# Reading a minibinder's interface with a streptococcal DUF4298 protein

A tyrosine stands on a helix of the target, with a lysine, a phenylalanine and a serine of the starting binder gathered around it. That target is a DUF4298 domain-containing protein from Streptococcus, and the binder is an 86-residue design with two helices at the interface. All structures and binding outcomes here come from computational prediction, not measurement.

Target sequence: MEARKRVEEMEKIFNRQLELNQSLSDSMAQLNQEQSTYLQLLDYYQSQTYMEDLDLSNKGYFNGIPCGVLSEDGVYNLLFDRTNLASQLRELADMLEQ

Starting binder: DVEEELEKRIRYVQTYKRMALKFSGSYGVIARQADDKAADTGDAAAAEAAAAPALSLYSSLAEWAYERFQQSVRELLRFIEEEQQQ

Predicted complex (target, then binder):
Amino acid sequence: MEARKRVEEMEKIFNRQLELNQSLSDSMAQLNQEQSTYLQLLDYYQSQTYMEDLDLSNKGYFNGIPCGVLSEDGVYNLLFDRTNLASQLRELADMLEQ
Amino acid sequence: DVEEELEKRIRYVQTYKRMALKFSGSYGVIARQADDKAADTGDAAAAEAAAAPALSLYSSLAEWAYERFQQSVRELLRFIEEEQQQ
Repeated sequence: MEARKRVEEMEKIFNRQLELNQSLSDSMAQLNQEQSTYLQLLDYYQSQTYMEDLDLSNKGYFNGIPCGVLSEDGVYNLLFDRTNLASQLRELADMLEQ
Repeated sequence: DVEEELEKRIRYVQTYKRMALKFSGSYGVIARQADDKAADTGDAAAAEAAAAPALSLYSSLAEWAYERFQQSVRELLRFIEEEQQQ
């Protein structure tokens, strides 16, 4: 294999790894920054206001706007997905140490 | 009106019941996953420790939802009793 071609191939791999590391780092920072907003959503889900909004949704009050947050399992699925994400991050940490 | 209010209260009961069942079910799923991981790795203590925060969260949510369910049932029955006295 020609040395120029070898360096070009390794440079591509190197740059891709830098990009992946940065993208993951950015996403984790955003999740940390948005934690208080996530907790606000969870508090809403546990509130009487949520039940009142479900009732308004039944009456068609929110027709015309996205209201997946009021869907039967929307917030529940998000919460469970969050738990699965934590498990995935633990597994990823093990992989990165190889 | 009375019919609309009754339907609303029934929906509250059904919603809290569903929440309680979902959170309790999630606790069971997470506990089973921890048991499976313990069997696969042979390290039950590590698997239990990893699952403990999630188990604690879903236990608390299930307890909260069940309390809300019980309260919503009491409120529905009280509403029915008061209307029957009219």

Every edit is made to the binder, and each trial is built on and compared with the best design so far, the incumbent.

## Trial 1

Do p.Tyr12Trp, p.Tyr58Arg, p.Trp64Tyr and p.Arg68Gln leave predicted binding unchanged?

Result: No, it falls steeply. In the incumbent, binder Tyr12 rests on target Met51, Trp64 on target Gln46, and Tyr58 on target Leu79 while hydrogen-bonding to the target's Phe80 backbone. Binder Arg68 only grazes target Gln48. The variant has no reliable pose, so no single edit can be blamed.

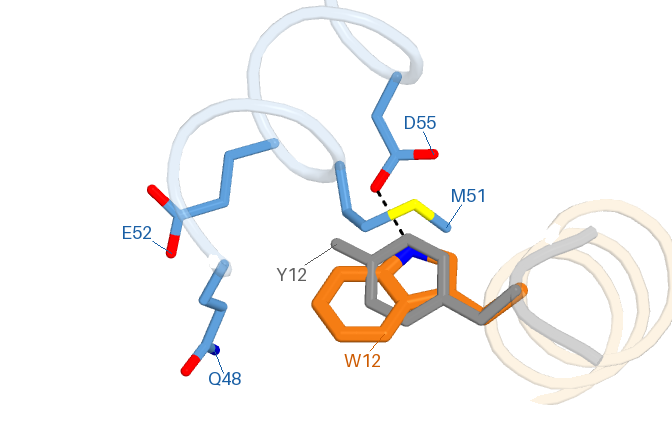
The p.Tyr12Trp edit near target Gln48, Met51, Glu52 and Asp55, with the old side chain gray, the new one orange and target residues blue. The close-ups each come from a single predicted structure, whose polar contacts are dashed; a bond that most other predictions lack is treated as absent in the text.

## Trial 2

Does the variant with p.Phe23Gly and p.Lys37Arg retain less predicted affinity than the incumbent?

Result: Yes, it retains less. Binder Phe23 lies against target Tyr45, Tyr76 and Leu79, whereas glycine scarcely reaches Tyr76. Position 37 is peripheral with either side chain. Despite some new contacts nearby, emptying this hydrophobic patch is the likelier cause.

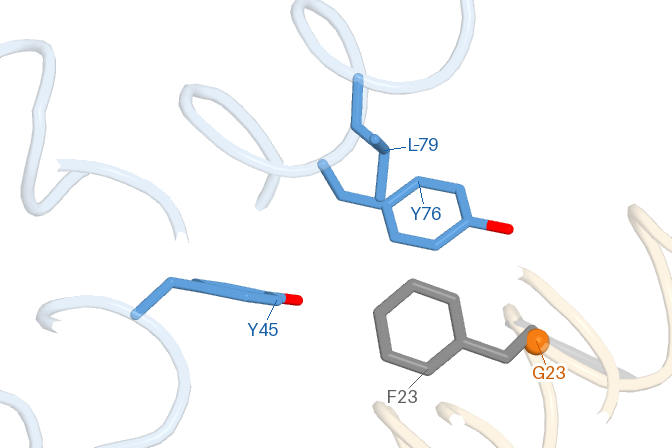
The p.Phe23Gly edit beside target Tyr45, Tyr76 and Leu79.

## Trial 3

Would you expect p.Ser26Met and p.Leu57Gln to loosen the binder's modelled hold?

Result: No, the hold is about the same. Methionine trades the serine's hydrogen bond to target Tyr76 for packing on that residue, and position 57 stays marginal. Binder Tyr58 switches its hydrogen bond to target Thr83, and some packing on target Leu79 and Phe80 goes. Gains and losses may cancel, and the incumbent stays.

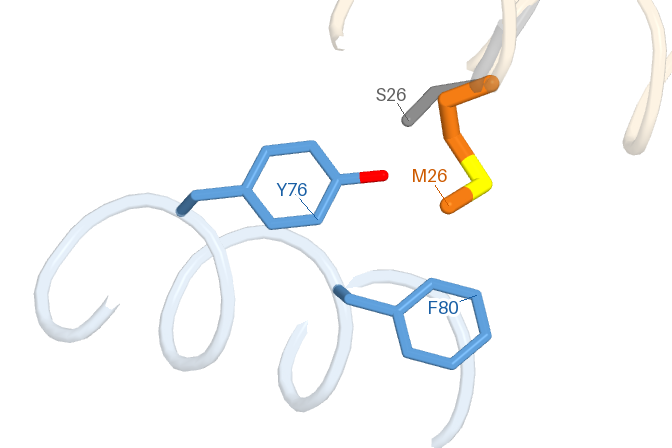
The p.Ser26Met edit against target Tyr76 and Phe80.

## Trial 4

Is the target predicted to be bound less tightly after p.Ser26Gly?

Result: No, more tightly, and this becomes the incumbent. Glycine gives up the hydrogen bond to target Tyr76 and hardly touches target Phe80. However, the backbone of binder Lys22 now hydrogen-bonds to Tyr76, binder Tyr58 packs against it, and binder Leu61 meets target Gln46. Having no side chain here probably lets the neighbours settle better.

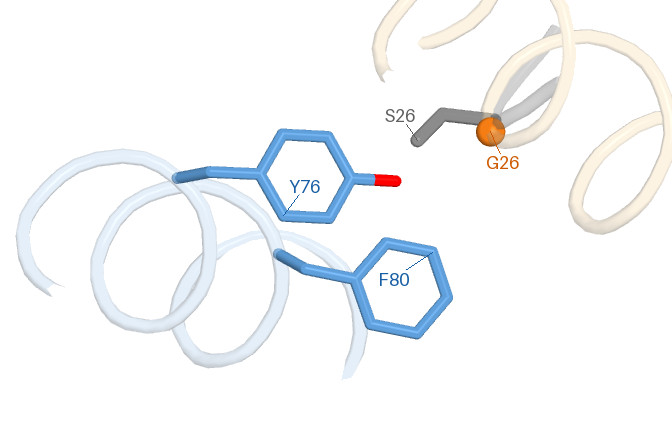
The p.Ser26Gly edit facing target Tyr76 and Phe80.

## Trial 5

Up, down or flat: how do p.Thr15Ile, p.Tyr16Glu, p.Met19Phe and p.Ala54His affect predicted binding?

Result: Down, by a lot. Binder Thr15 and Tyr16 ordinarily cover target Met51, Met19 meets target Tyr45 and Tyr50, and Ala54 sits against target Thr83. Added bulk and a charge beside greasy Met51 could each do harm, but no trustworthy pose emerges to tell us.

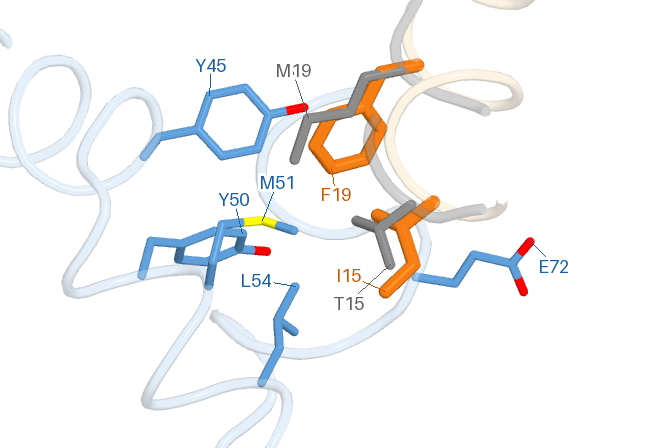
The p.Met19Phe and p.Thr15Ile edits among target Tyr45, Tyr50, Met51, Leu54 and Glu72.

## Trial 6

Do p.Lys8Gln, p.Arg11Gly, p.Phe23Leu and p.Tyr58Met leave computed binding unchanged?

Result: No, it goes down. Binder Gln8 hydrogen-bonds to target Asp55, but Gly11 loses the salt bridge to it. Binder Leu23 keeps only target Tyr76, and Met58 packs on target Leu79 and Phe80 without the tyrosine's hydrogen bond. The aliphatic replacements seem to cover less than the rings, though the edits cannot be separated.

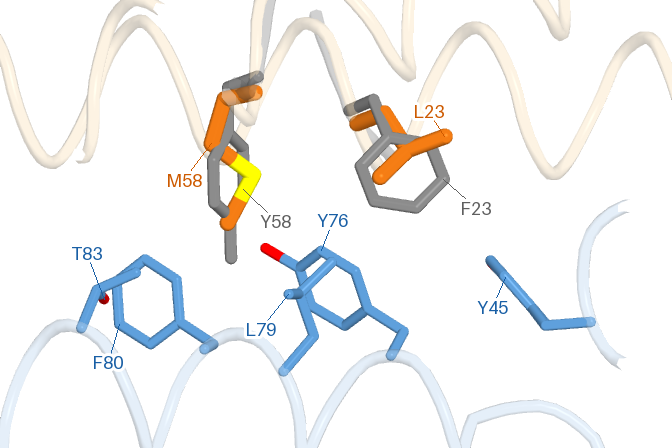
The p.Tyr58Met and p.Phe23Leu edits with target Tyr45, Tyr76, Leu79, Phe80 and Thr83.

## Trial 7

Does the variant with p.Ile30Glu and p.Trp64Asn retain less modelled affinity than the incumbent?

Result: Yes, far less. Binder Glu30 hydrogen-bonds to target Thr83 instead of packing on Phe80, and binder Asn64 hydrogen-bonds to target Gln46 instead of lying against it. Binder Tyr58 also lets go of target Tyr76 and Phe80. Hydrogen bonds must compete with water, and these apparently fail to repay the lost packing.

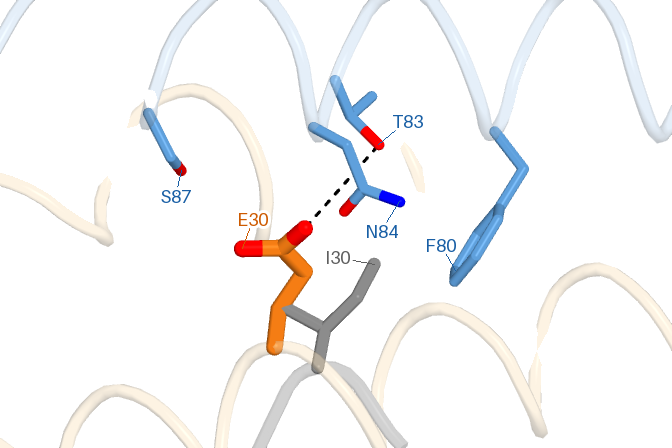
The p.Ile30Glu edit near target Phe80, Thr83, Asn84 and Ser87.

## Trial 8

Would you expect p.Glu4Arg, p.Tyr16Ile, p.Phe23Tyr and p.Ala50Val to loosen the predicted hold?

Result: Yes, it loosens greatly. Binder Glu4 pairs with target Lys59, which arginine would repel, and Tyr23 would bring a hydroxyl into a hydrophobic patch. The other edits alter packing on target Met51 and Arg90. Without a dependable pose, these remain suspicions.

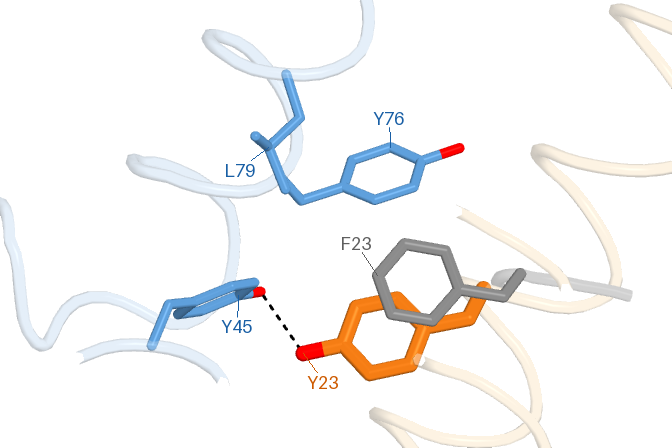
The p.Phe23Tyr edit beside target Tyr45, Tyr76 and Leu79.

## Trial 9

In the model, will the target be bound less tightly after p.Arg11Leu and p.Ser24Asn?

Result: No, more tightly, and both edits carry forward. Binder Arg11 forms a salt bridge with target Asp55 and touches Asn58. Leucine instead packs on target Leu54 and Asp55, and binder Thr15 joins it on Leu54. Position 24 has no lasting contact either way, so the new hydrophobic packing is the plausible, though unisolated, cause.

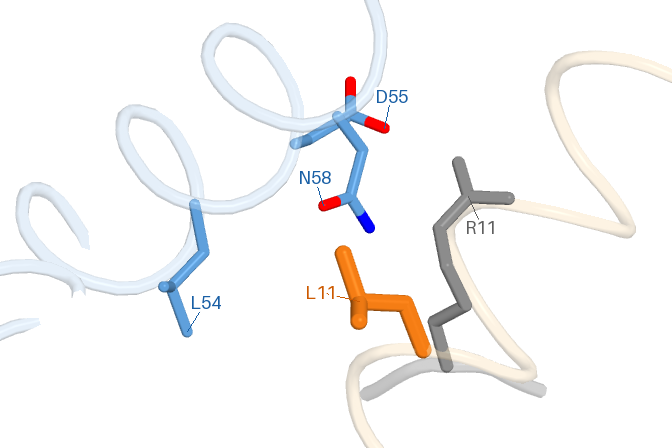
The p.Arg11Leu edit with target Leu54, Asp55 and Asn58.

## Trial 10

Up, down or flat: how do p.Glu4Asp, p.Arg18His, p.Ala50Asp and p.Val73Thr affect computed binding?

Result: Up, and all four enter the incumbent. Binder His18 gives up arginine's salt bridges to target Glu72 and Asp73, but still packs on the former and hydrogen-bonds to the latter. Where alanine only brushes target Arg90, binder Asp50 adds packing, a salt bridge and a backbone hydrogen bond. Binder Asp4 and Thr73 make no steady contact. The new charge pair looks helpful, but is not tested alone.

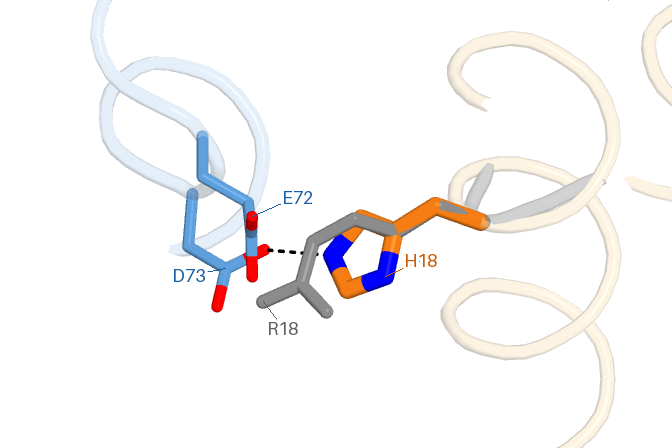
The p.Arg18His edit facing target Glu72 and Asp73.

## Trial 11

Does p.Met19Leu leave predicted binding unchanged?

Result: No, it goes down. Methionine packs against target Tyr45 and Tyr50, while leucine merely skims Tyr45. Binder Asp50 also loses its backbone hydrogen bond to target Arg90. Both side chains are hydrophobic, so methionine's longer, flexible reach is probably what counts.

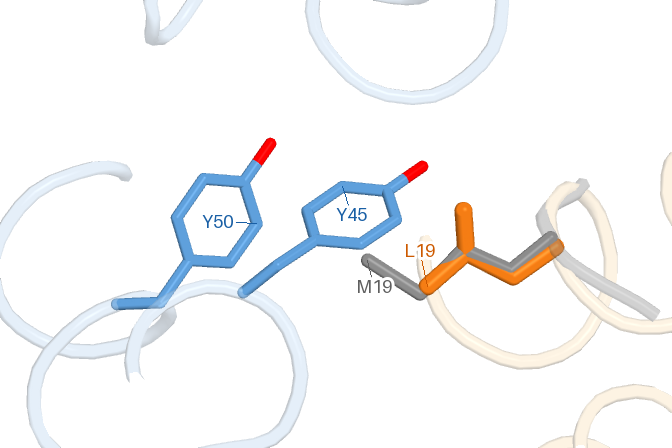
The p.Met19Leu edit beside target Tyr45 and Tyr50.

## Trial 12

Does the variant with p.Tyr12Arg, p.Phe23Asp, p.Asp50Glu and p.Leu61Phe retain less computed affinity than the incumbent?

Result: Yes, much less. Charges replace the binder rings that cover target Met51 and the patch around Tyr76, while larger side chains face target Arg90 and Gln46. Burying charge is a likely problem, though the pose is too uncertain to confirm it.

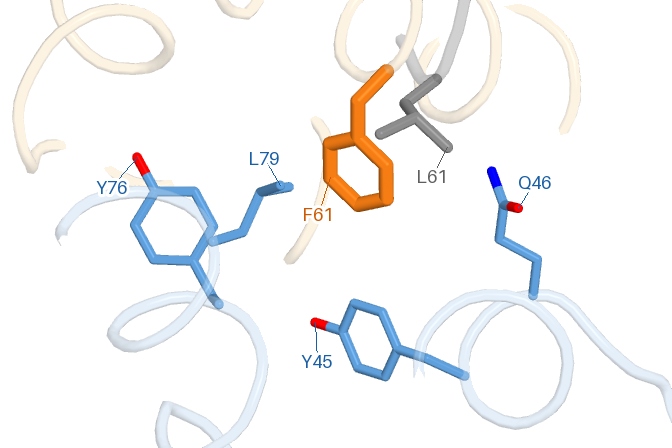
The p.Leu61Phe edit near target Tyr45, Gln46, Tyr76 and Leu79.

## Trial 13

Would you expect p.Phe23Met and p.Leu61Ser to loosen the modelled hold?

Result: Yes, severely. The binder gives up its ring against target Tyr45, Tyr76 and Leu79, along with the leucine against target Gln46. No convincing pose remains, perhaps because neighbouring supports are weakened together.

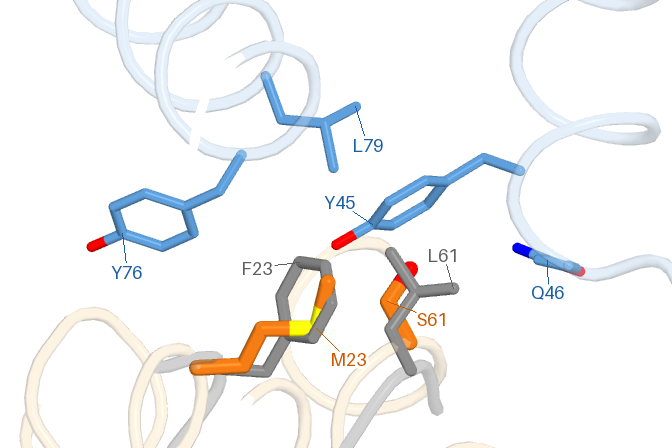
The p.Phe23Met and p.Leu61Ser edits among target Tyr45, Gln46, Tyr76 and Leu79.

## Trial 14

Is the target predicted to be bound less tightly after p.Tyr12Leu and p.Lys22Tyr?

Result: Yes, far less tightly. Binder Lys22 lies along target Tyr76 and forms a salt bridge with Asp73, which tyrosine cannot do. Binder position 12 also loses its ring against target Met51. The variant cannot be placed with confidence, and either edit might be responsible.

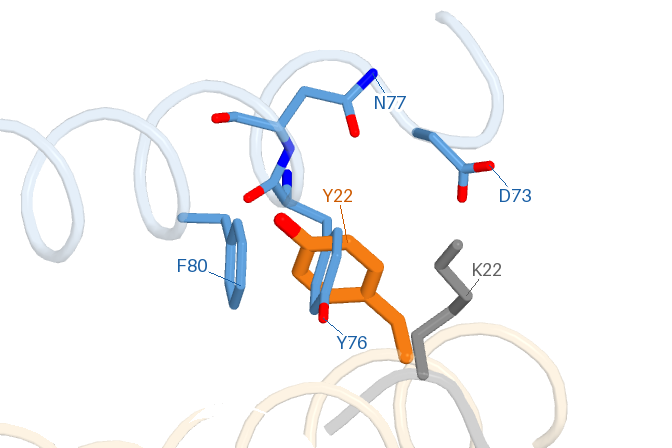
The p.Lys22Tyr edit, laid onto the earlier design's pose, with target Asp73, Tyr76, Asn77 and Phe80.

## Trial 15

Up, down or flat: how do p.Leu11Met, p.Tyr12Asp, p.Phe23Leu and p.Val29Leu affect modelled binding?

Result: Sharply down. The binder shifts, with Met11 leaving target Leu54 and Leu23 only grazing target Tyr76 and Leu79. Binder Asp12 and Leu29 keep their respective partners, target Met51 and Phe80, but the salt bridge to target Arg90 breaks. Poorer packing may thus unseat distant contacts.

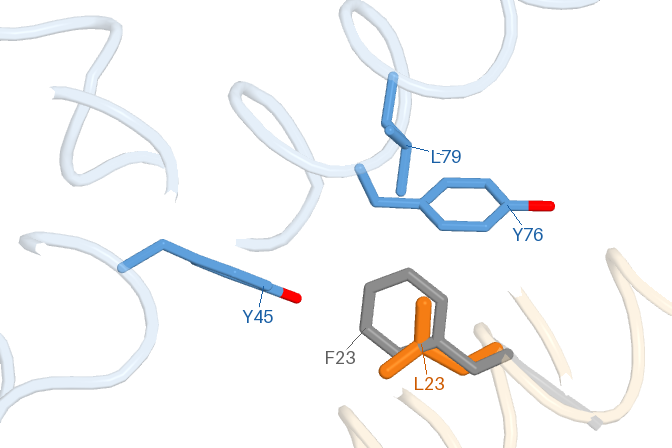
The p.Phe23Leu edit beside target Tyr45, Tyr76 and Leu79.

## Trial 16

Do p.Lys8Arg, p.Tyr12Val, p.Gly26Ser and p.Tyr58Ser leave predicted binding unchanged?

Result: No, it drops heavily. Serine is too short to replace binder Tyr58 across target Tyr76, Phe80 and Thr83, and valine offers target Met51 less surface. Binder Ser26 undoes an earlier gain, while position 8, by target Asp55, keeps its charge. No credible pose is available to apportion the loss.

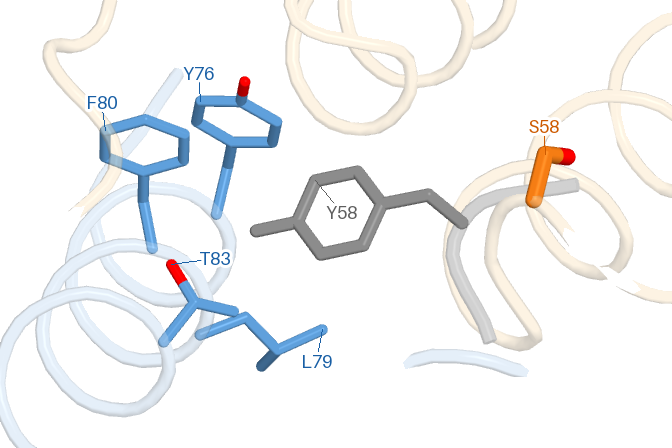
The p.Tyr58Ser edit, laid onto the earlier design's pose, with target Tyr76, Leu79, Phe80 and Thr83.

## Trial 17

Does the variant with p.Leu11Ile, p.Phe23Met, p.Asp50Ile and p.Arg68Ile retain less predicted affinity than the incumbent?

Result: Yes, far less. Binder Ile11 misses target Leu54, Met23 misses target Tyr45, and Ile50 touches target Arg90 without pairing with its charge. Binder position 68 loses only a glancing contact. Hydrophobicity without the matching shape appears insufficient.

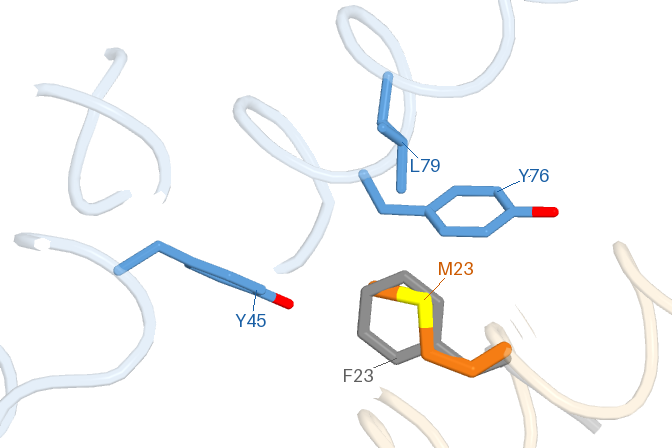
The p.Phe23Met edit beside target Tyr45, Tyr76 and Leu79.

## Trial 18

Would you expect p.Thr15Ser, p.Met19Ser, p.Gly26Gln and p.Leu61Ile to loosen the computed hold?

Result: Yes, it loosens a great deal. Binder Ser19 and Gln26 hydrogen-bond to target Tyr45 and Tyr76, respectively. Yet Ser15 loses target Leu54, Ser19 loses target Tyr50, Ile61 makes only faint contacts, and binder Val29 and Ile30 leave target Phe80. Again, polar bonds seem a poor exchange for packing.

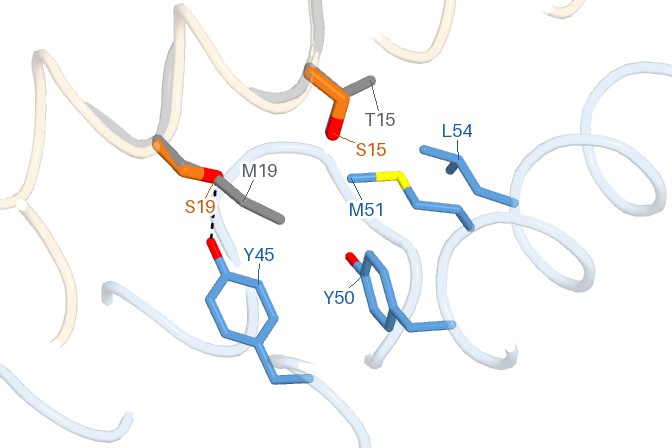
The p.Thr15Ser and p.Met19Ser edits among target Tyr45, Tyr50, Met51 and Leu54.

## Trial 19

In the model, will the target be bound less tightly after p.Lys8Asn, p.Leu11Ala, p.Tyr12Phe and p.Asp50Glu?

Result: Yes, much less tightly. Binder Phe12 still covers target Met51, and Glu50 keeps the salt bridge to target Arg90, though not the backbone hydrogen bond. Binder Asn8 barely reaches target Asp55, and both Ala11 and Thr15 lose target Leu54. Uncovering that leucine plausibly contributes.

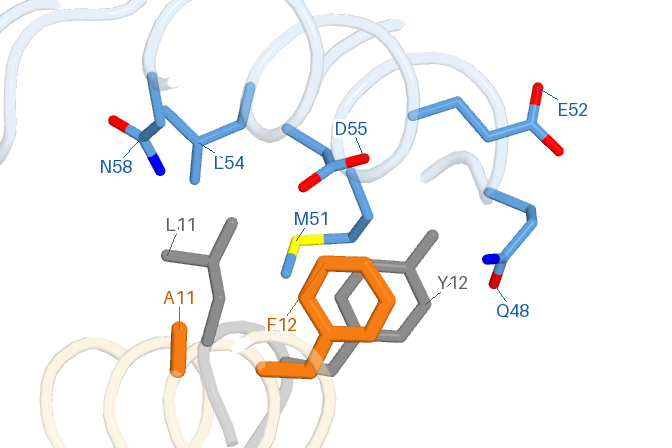
The p.Tyr12Phe and p.Leu11Ala edits near target Met51, Leu54, Asp55 and Asn58.

## What this target wants

The best design is the one from trial 10, carrying p.Glu4Asp, p.Arg11Leu, p.Arg18His, p.Ser24Asn, p.Ser26Gly, p.Ala50Asp and p.Val73Thr. It is predicted to bind far better than the start, with a confidently modelled interface.

Final binder: DVEDELEKRILYVQTYKHMALKFNGGYGVIARQADDKAADTGDAAAAEADAAPALSLYSSLAEWAYERFQQSTRELLRFIEEEQQQ

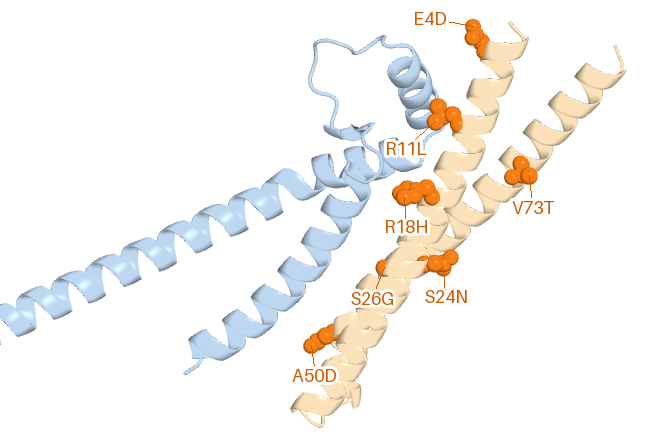
The whole final complex, with the target pale blue, the binder pale orange and side chains that differ from the start as orange spheres.

The predictions favor close hydrophobic and aromatic packing. On the binder's first helix, that means Phe23 against target Tyr45, Tyr76 and Leu79, flexible Met19 against target Tyr45 and Tyr50, and Val29 and Ile30 on target Phe80, with glycine leaving room at 26. Binder Leu11, Tyr12, Thr15 and Tyr16 cover the target's Met51 and Leu54 patch. On the second helix, Tyr58 supplies both a ring and a hydrogen bond at target Phe80, while Leu61 and Trp64 rest on target Gln46.

The favored polar contacts flank this core: binder His18 and Lys22 with target Asp73, and binder Asp50 with target Arg90. Only the preferences for Gly26 and Met19 rest on single edits, and the others are inferred from contacts and combined changes.

The predictions argue against replacing binder Phe23 or Tyr58, shortening Met19, putting charge on the hydrophobic patches, or trading broad packing for isolated hydrogen bonds.